# Designing a Minibinder Against an HTH LysR-Type Domain-Containing Protein

The target is an HTH lysR-type domain-containing protein.

Target sequence: MLLRQLECFLAVARLGNVSRAAEEMYLTQPTLTARIKSLEDELGDQLFVRTSRGMRLTPAGKEFQPYAERTLDSVEEGKQRLRELKGASGGRISIGTSPGVSTYALPSILERFTGAHPRVSVSVRTGHSEDVLGMVLKEEVQLGIARAVSHPEAESVTLYEDELVLVVDPSHRFTEKGSAELSEVGNEQLILFDHASGYYEATQSLFRDAGIRELRTIELDNIEAAKRMVEHRLGVAFLPRTAVVRSVAAGHLSLIEVEDAPEMQRPIVALRRRDVPLTGTVAAFLEVASTMGEKGNRAQLSPTLAAEFENLQLIDLFS

Starting binder sequence: MSEEEIKRLLIEKLVEKVVKYFEILDKYIEENKDDPDFTQDTLDNIIYDAARYMVRAIRALFKIL

Predicted structure:
């Protein structure tokens, strides 16, 4: 069995088309087909079937695919470690994230990381937080970034706290006072996103704990759609701060304080397998990613200026 | 002291805090605008924090009135 056969197999599986796979591999179609056939003969089973839609994996092909991927990834990891022994900072990093993290947090982290490590190749896979843990445990990615989860085989490091905030269209009546009671929010059309997310559950729990049972909702599968619906006055939403910072700064959305609700903070963590050695590339990425929490919600201040901001808290007016 | 005198004093204190907040914020921006780490993301977060401070100031005003 040759690594080139596994590469050909995975290229056909991904593209569904022998001609395109051959182009990507810089091979002729007969050569690529011969490598697939040699692999099938060795395994004693067909990995593909030709359909009207192109080449599709058989049940054996679907079963073998993750093992072929892990084999190639293991070889690349070995090459990565040899480069690190020589002091090279190049290589590859694979990262799994939740959709909110990949859209709103990861770009800033990657801008800094790729600036510091321009020769490192980065790949990102997106999934729900539960899927991200699975990706890490199955070694489909080296690192996961998602809401905190606990597992005996995984190690976690908190990167930052994400705050869930109420946003409205800037013309909404709540802007007149800058605040609303939770019951007033419950009378609005609520825009909820990602039914399988912890944000959906946190929002529902907030109203349930307050005894507010009847809510009018619109449910969506992404945060950007939710933001657009709020902008179009279709409702109000609890959204992550990281998702709305730019929209609020640009004046497209307005913040509202909820008078009778606790702060809804969610730790976002880096996840890795406990039994996999930390590579220099992953360690470098974690160092950069950890700066999200160090900067917090405020720009870094001198100690003198930080003390002055502490003295300006408005809650003290009424004490 | 009358209720109206108390309200006036609280409004004066609120305005004083708001003015001071923005004076400090302006100073911070001036001190850091040439730092390579002072990016558009940095500015967006500063404006977000200022917007939240103003929302809380409006809320405080309505509690006084």
């Amino acid at each position: 069995m040759l690594l080139r056969q596994l590469e050909c197999f995975l290229a056909v599986a991904r593209l569904g088309n022998v001609s395109r796979a051959a182009e990507e591999m810089y091979l002729t179609q007969p050569t690529l087909t011969a490598r697939i056939k040699s692999l099938e003969d060795e395994l004693g089973d067909q990995l593909f079937v030709r359909t009207s839609r192109g080449m599709r994996l058989t049940p054996a092909g679907k079963e073998f695919q993750p093992y072929a991927e892990r084999t190639l990834d293991s070889v690349e990891e070995g090459k990565q470690r040899l480069r690190e022994l020589k002091g090279a900072s190049g290589g590859r990093i694979s990262i799994g994230t939740s959709p909110g993290v990949s859209t709103y947090a990861l770009p800033s982290i990657l801008e800094r990381f790729t600036g510091a490590h321009p020769r490192v190749s980065v790949s990102v896979r997106t999934g729900h937080s539960e899927d991200v843990l699975g990706m890490v445990l199955k070694e489909e990615v080296q690192l996961g970034i998602a809401r905190a989860v606990s597992h005996p085989e995984a190690e976690s490091v908190t990167l930052y706290e994400d705050e869930l905030v109420l946003v409205v269209d800037p013309s909404h009546r709540f802007t007149e006072k800058g605040s609303a009671e939770l019951s007033e929010v419950g009378n609005e059309q609520l825009i909820l996103f990602d039914h399988a997310s912890g944000y959906y559950e946190a929002t529902q729990s907030l109203f349930r704990d307050a005894g507010i049972r009847e809510l009018r909702t619109i449910e969506l599968d992404n945060i950007e759609a939710a933001k657009r619906m709020v902008e179009h006055r279709l409702g109000v939403a609890f959204l992550p701060r990281t998702a709305v910072v730019r929209s609020v700064a640009a004046g497209h959305l307005s913040l509202i304080e909820v008078e009778d609700a606790p702060e809804m903070q969610r730790p976002i963590v880096a996840l890795r397998r406990r039994d996999v050695p930390l590579t220099g590339t992953v360690a470098a990425f974690l160092e950069v990613a950890s700066t999200m929490g160090e900067k917090g919600n405020r720009a870094q201040l001198s100690p003198t200026l930080a003390a002055e901001f502490e003295n300006l808290q408005l809650i003290d007016l009424f004490s | 002291m009358s209720e109206e005198e108390i309200k006036r004093l609280l409004i004066e204190k609120l305005v004083e805090k708001v003015v001071k907040y923005f004076e400090i914020l302006d100073k911070y921006i001036e001190e850091n605008k040439d730092d390579p780490d002072f990016t558009q993301d940095t500015l967006d977060n500063i404006i977000y924090d200022a917007a939240r401070y103003m929302v809380r100031a409006i809320r405080a005003l309505f509690k006084i009135l």

Every structure and every effect on binding described here is computed; none has been measured in a laboratory.

## Y to F at position 21

The first round changes Y to F at position 21, in the binder's first helix. The tyrosine lies against the target's F309 and L312, a greasy patch where an aromatic ring is at home. Phenylalanine keeps the ring and drops only the hydroxyl.

The way I see it, Y to F at position 21 is a loss for binding, and the predicted loss is large. The working design stays as it is. The model no longer settles on a trustworthy placement for the binder, so there are no new contacts to read. The old ones show no hydrogen bond from this tyrosine to the target, so they don't explain why the hydroxyl matters so much.

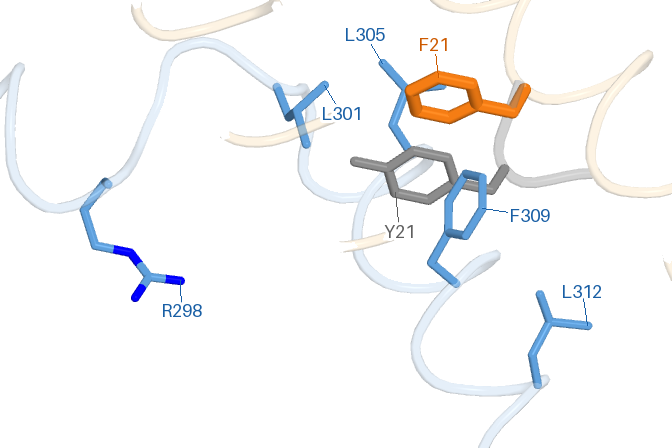
Close-up of Y to F at position 21, with the old side chain in gray, the new one in orange and the target's R298, L301, L305, F309 and L312 in blue. Only one of the repeated predictions is pictured each time, with dashes for its possible hydrogen bonds; the text goes by what most predictions agree on, which may be fewer bonds.

## A to L at position 60

A change is made to the binder: A to L at position 60, late in the second helix. The small alanine touches the target's F318, and leucine offers a larger greasy surface in the same place.

The predicted outcome for binding is essentially no change, and alanine stays. L60 keeps F318 and adds the target's L314, but the binder's neighboring K63 lets go of F318. The gain in one spot may simply be offset by the loss beside it.

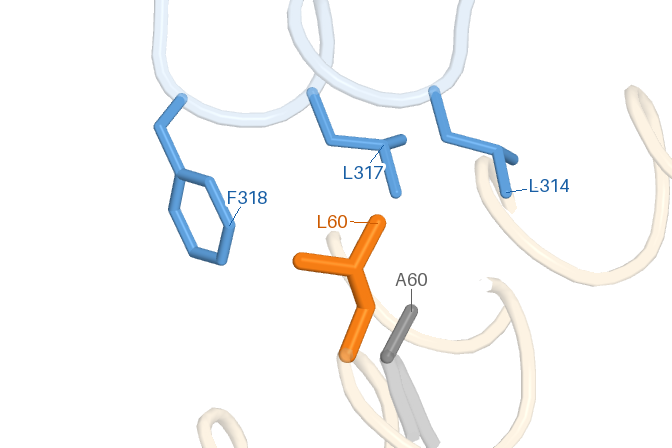
Close-up of A to L at position 60, with the target's L314, L317 and F318.

## L to M at position 14

This round changes L to M at position 14, in the first helix. The leucine rests against the target's L317, one greasy side chain on another. Methionine is also greasy, but longer and more flexible.

Predicted affinity for the L14M variant stays about the same, so the working design keeps its leucine. M14 still meets L317. A likely reason for the small effect is that the two side chains are similar in size and polarity, and the contact between them and the target survives.

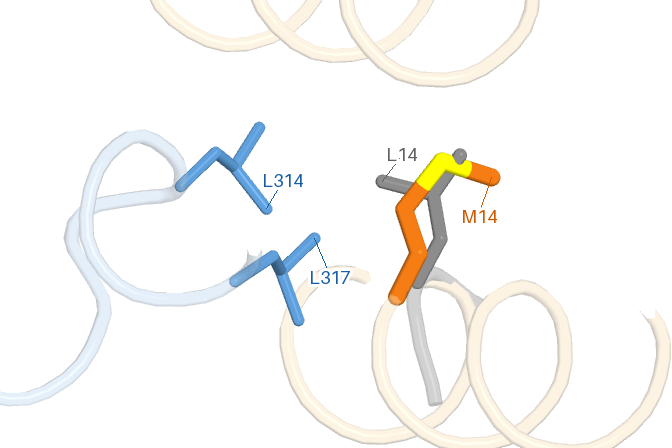
Close-up of L to M at position 14, with the target's L314 and L317.

## F to Y at position 62

Now F becomes Y at position 62, near the end of the second helix. The phenylalanine covers the target's E176 and K177. Tyrosine keeps the ring and adds a hydroxyl, which could plausibly suit such a polar neighborhood.

Our model estimates that F to Y at position 62 does not noticeably change binding, and F62 stays. Y62 holds K177 but loses E176. The whole binder also shifts: K20 forms a salt bridge with the target's E308, while L14 leaves L317 and K17 leaves L312 and L314. With gains and losses spread this widely, the result says little about the hydroxyl itself.

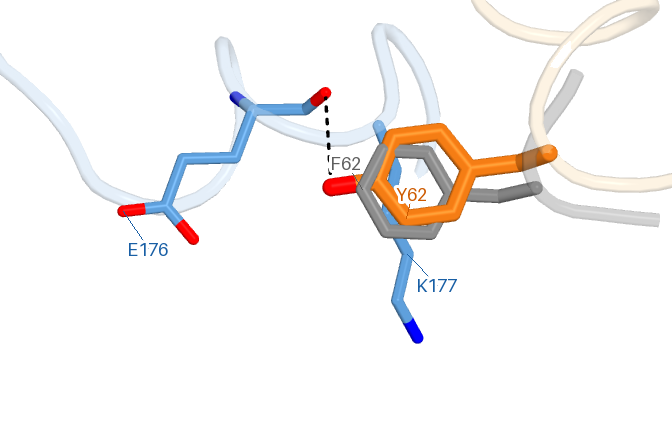
Close-up of F to Y at position 62, with the target's E176 and K177.

## L to F at position 14

Position 14 comes up again, this time with L to F. The leucine being replaced is the one that sits on the target's L317. Phenylalanine is just as greasy, but it is bulkier and carries a rigid ring.

The way I see it, L to F at position 14 is a loss for binding, and a large one by prediction. The leucine remains. The model finds no dependable placement for this variant, so its contacts cannot be compared. Since methionine is tolerated here, the trouble probably lies in the ring's bulk or stiffness rather than in greasiness.

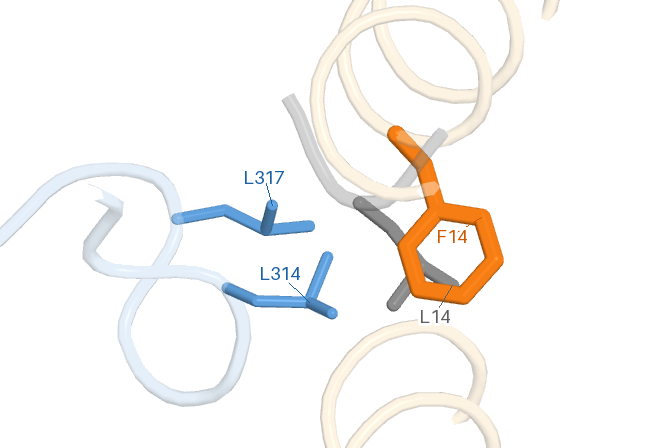
Close-up of L to F at position 14, with the target's L314 and L317.

## R to K at position 52

A change is made to the binder: R to K at position 52, in the middle of the second helix. The arginine forms a salt bridge with the target's E163 and touches L255, but it also sits near R241, another positive charge. Lysine keeps the charge on a slimmer head.

The predicted outcome for binding is an improvement, and K52 enters the working design. It keeps the salt bridge with E163, gains contact with F309, and now has R298 rather than R241 as its positive neighbor. The pose shifts too, and K20 picks up a salt bridge with the target's E308. That extra charge pairing may contribute to the gain, though the contacts can't separate it from the effect of lysine itself.

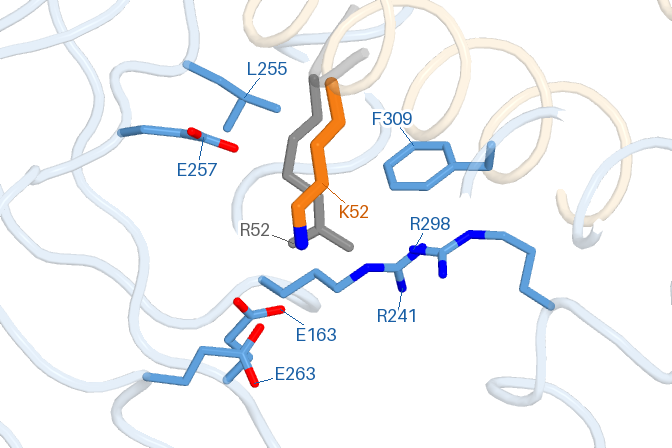
Close-up of R to K at position 52, with the target's E163, R241, L255, E257, E263, R298 and F309.

## F to Y at position 62, with K52 in place

The same F to Y change at position 62 is now tried on the new working design. Here the phenylalanine touches only the target's K177.

Predicted affinity for the F62Y variant goes down this time, by a plain margin, and F62 stays. Y62 still lies against K177, and no other contact is seen to change, so the contacts don't explain the drop. The useful lesson is about context: a change that looks neutral on one background can cost something on another.

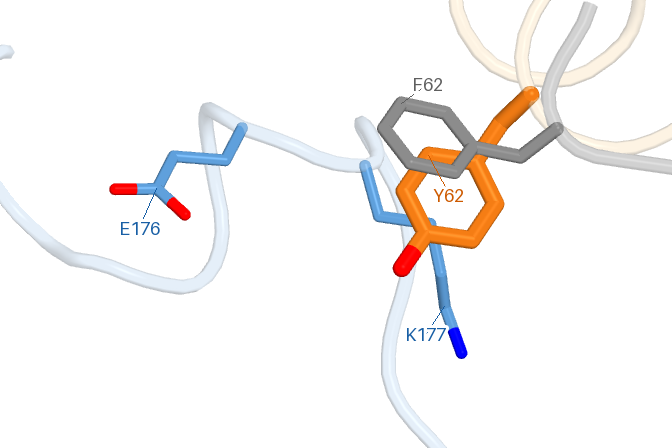
Close-up of F to Y at position 62 on the K52 background, with the target's E176 and K177.

## R to K at position 56

This round changes R to K at position 56, one helical turn beyond K52. The arginine forms a salt bridge with the target's E257 and lies against F309.

Our model estimates that R to K at position 56 leaves binding about where it was, so the arginine remains. K56 makes only glancing contact with E257 and L314, and its salt bridge is gone, as is the one between K20 and E308. In exchange, K17, K20 and Y21 gain greasy contacts with the target's L312 and L314. These may make up for the lost charge pairs.

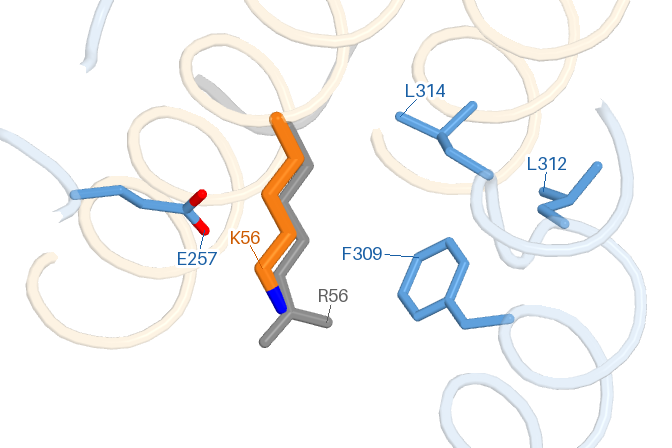
Close-up of R to K at position 56, with the target's E257, F309, L312 and L314.

## A to K at position 51

Next, A becomes K at position 51 in the second helix. The alanine only grazes the target's V248, leaving room for a longer side chain.

The way I see it, A to K at position 51 is a gain for binding, at least as predicted, and K51 joins the working design. Its side chain hydrogen-bonds to the backbone of the target's V248 and A249 while lying against V248. The binder shifts again, giving up the K20 to E308 salt bridge but bringing L14 and K17 onto L314. A long side chain with a polar tip probably suits a spot that offers both a greasy surface and exposed backbone.

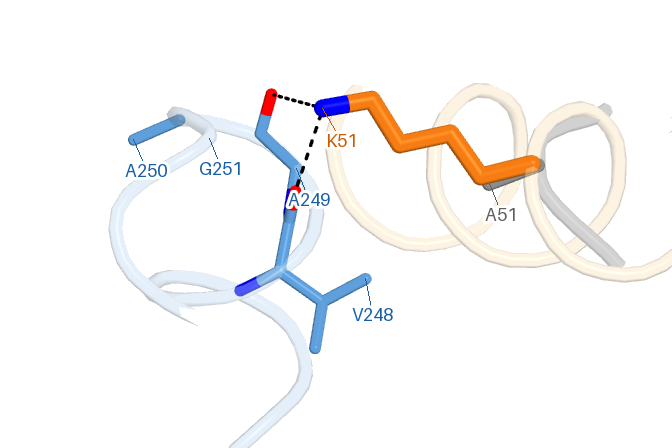
Close-up of A to K at position 51, with the target's V248, A249, A250 and G251.

## T to V at position 42

A change is made to the binder: T to V at position 42, near the start of the second helix. The threonine has no lasting contact with the target. Valine is similar in size but lacks the hydroxyl.

The predicted outcome for binding is no real change, and T42 stays. V42 brushes the target's Q300 and little more. Elsewhere, Y28 gains a hydrogen bond to the backbone of Q300, while L14 loses L314. A side chain this close to the rim probably has little to win or lose from such a small swap.

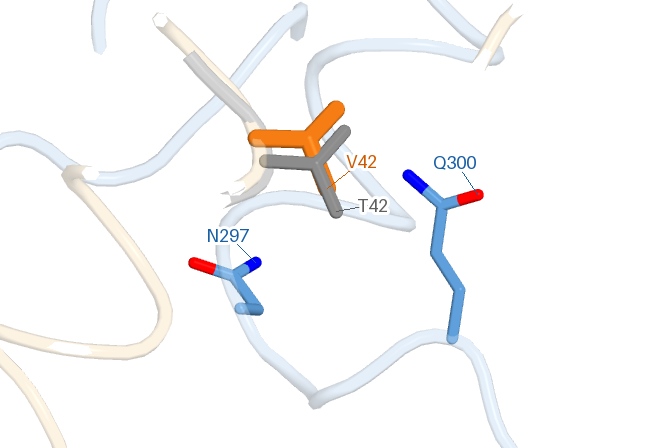
Close-up of T to V at position 42, with the target's N297 and Q300.

## K to L at position 17

This round changes K to L at position 17, in the first helix. The lysine does two jobs: its chain lies along the target's L312 and L314, and it hydrogen-bonds to the backbone of Q313.

Predicted affinity for the K17L variant goes down sharply, and the lysine stays. L17 still touches L312, but the hydrogen bond and the L314 contact are gone. L14 also loses both L314 and L317. Leucine is greasy enough for the leucines but cannot replace the polar contact, which is a likely part of the cost.

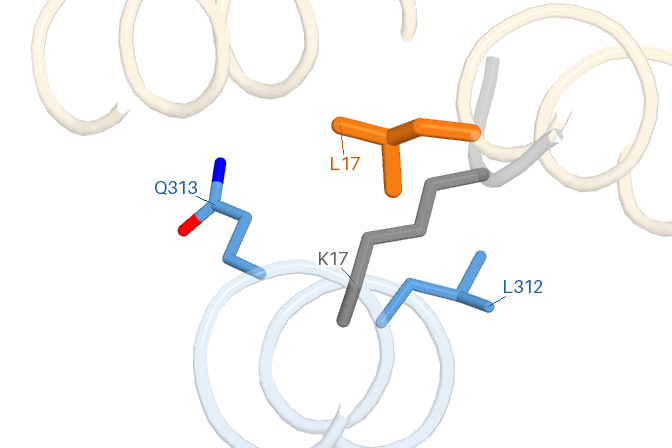
Close-up of K to L at position 17, with the old binder laid onto the new pose and the target's L312 and Q313.

## D to E at position 41

Here D becomes E at position 41, at the start of the second helix. The aspartate hydrogen-bonds to the target's S108 and forms a salt bridge with R246. Glutamate has the same charge on a longer arm.

Our model estimates that D to E at position 41 does not appreciably change binding, and D41 is kept. E41 holds S108 but loses the salt bridge with R246. The negative charge remains in a region with positive residues, which may be why the loss costs so little.

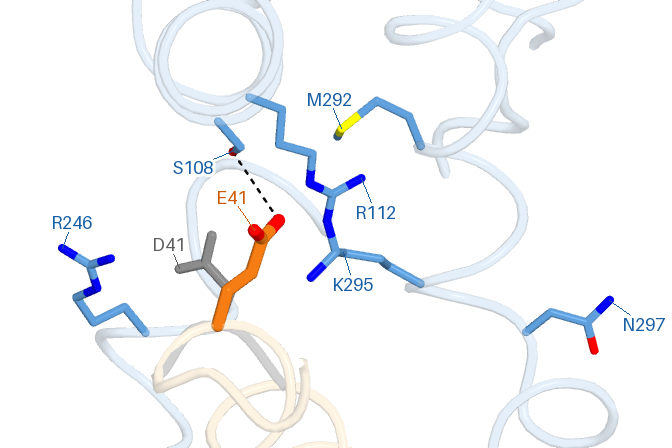
Close-up of D to E at position 41, with the target's S108, R112, R246, M292, K295 and N297.

## L to Q at position 25 and T to Q at position 42

Two changes arrive together: L to Q at position 25, in the first helix, and T to Q at position 42. L25 rests against the target's F309, while T42 still has no lasting contact.

The way I see it, this pair is a loss for binding, a plain one by prediction, and neither change is kept. Q25 has no stable contact with the target, and Q42 only skims N297. Putting a polar side chain where a greasy one met F309 is a plausible cause, but the two changes were never separated.

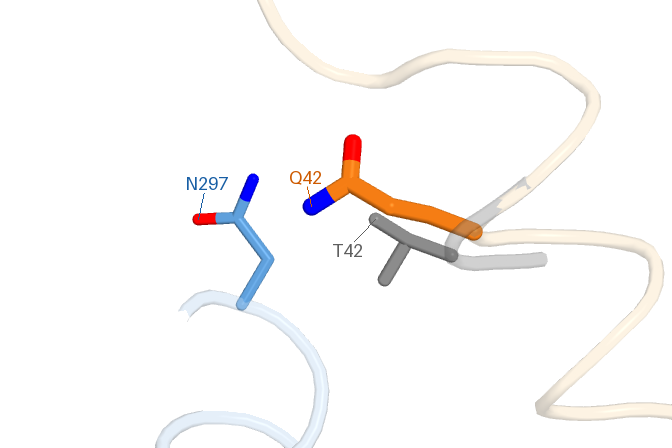
Close-up of T to Q at position 42, from the round that also changes position 25, with the target's N297.

## T to D at position 42 and K to F at position 51

Another pair is made in the binder: T to D at position 42 and K to F at position 51. T42 touches nothing steadily, whereas K51 holds the backbone of the target's V248 and A249.

The predicted outcome for binding is a steep decline, and both original residues stay. D42 does form a salt bridge with the target's K295. F51 covers V248 and A249 but has lost the hydrogen bonds, and K17 no longer reaches L312 or L314. Losing K51's polar tip probably hurts, though the pair leaves the blame unassigned.

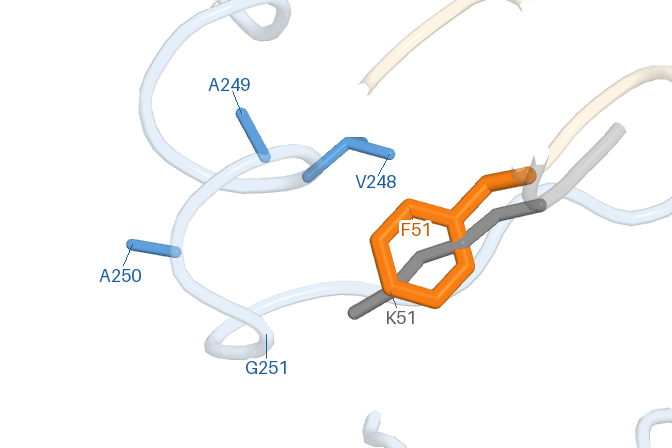
Close-up of K to F at position 51, from the round that also changes position 42, with the target's V248, A249, A250 and G251.

## A to M at position 60

Position 60 returns with A to M. As before, the alanine touches the target's F318, and methionine offers a long, flexible, greasy chain.

Predicted affinity for the A60M variant stays about the same, and alanine remains. M60 leaves F318 and reaches Q313, L314 and L317 instead, while L14 loses L314. As with leucine here, new contacts bring no clear benefit, perhaps because they partly replace existing ones.

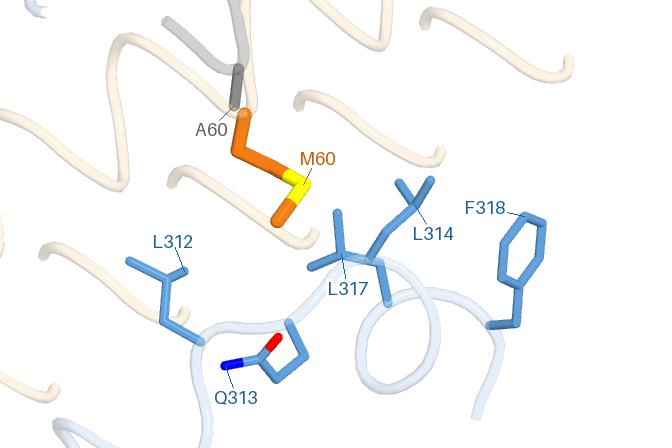
Close-up of A to M at position 60, with the target's L312, Q313, L314, L317 and F318.

## V to N at position 55 and I to K at position 58

Two changes again come together, both in the second helix: V to N at position 55 and I to K at position 58. V55 touches the target's G178 and E257, and I58 lies against K177. Both are greasy side chains in a largely polar stretch.

Our model estimates that the pair boosts binding, and both changes are carried forward. N55 hydrogen-bonds to the backbone of G178 and L255, and K58 to the backbone of T175. R59 gains a salt bridge with the target's E259, although R56 loses its own with E257. Polar side chains probably suit this exposed backbone better, but the credit belongs to the pair.

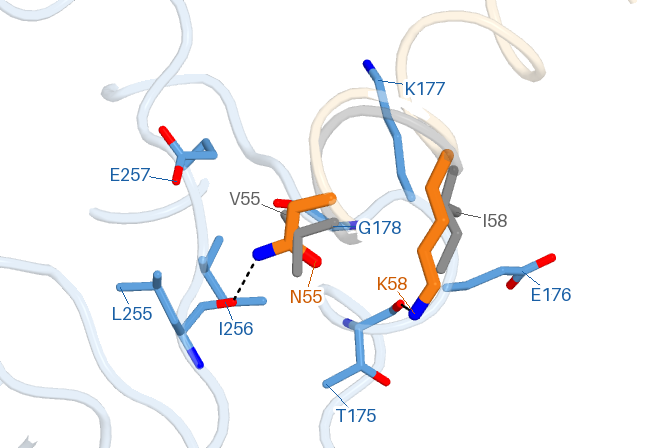
Close-up of V to N at position 55 and I to K at position 58, with the target's T175, E176, K177, G178, L255, I256 and E257.

## The final design

The best design overall is the one that leaves this last round. It carries K51, K52, N55 and K58, and is predicted to bind far better than the starting binder.

Final binder sequence: MSEEEIKRLLIEKLVEKVVKYFEILDKYIEENKDDPDFTQDTLDNIIYDAKKYMNRAKRALFKIL

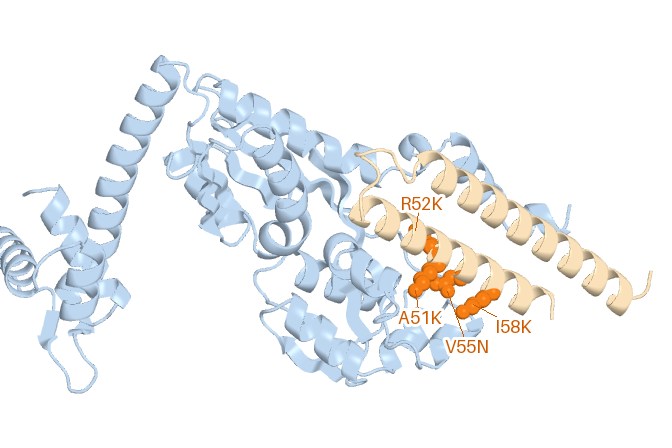
The whole final complex, with the target in pale blue, the binder in pale orange and the side chains that differ from the start as orange spheres.

## What this target wants from a binder

The predictions favor a first helix that is greasy but not uniformly so. Position 21 wants tyrosine, since even phenylalanine is costly. Position 14 wants a flexible greasy side chain: leucine and methionine do equally well, while phenylalanine does not. Position 17 wants lysine, which combines a chain for L312 with a polar tip for the nearby backbone or, in the final model, N311. Leucine at position 25 looks worth keeping, though its replacement was tested only alongside another change.

The second helix wants charge and polarity matched to its surroundings. At position 41 either acid serves, near S108 and R246. D44 and D49 pair with target arginines in the final model, but were never varied. Lysine is favored at position 52, facing E163, and at position 51, where it reaches the backbone around V248. Phenylalanine at position 51 fares badly, with the caution that position 42 changed too. Asparagine at 55 and lysine at 58 are favored as a pair, beside the backbone of T175, G178 and L255.

Some positions are forgiving. Alanine, leucine and methionine are equivalent at position 60, and arginine and lysine at 56. Valine is harmless at position 42, while glutamine and aspartate there appeared only in losing pairs. Position 62 is best left as phenylalanine, because tyrosine is neutral at best.

What to avoid, then, is bulk at position 14, the loss of a polar tip at position 17 and probably at 51, and the assumption that more contact means better binding. Position 60 gains contacts twice with no predicted benefit.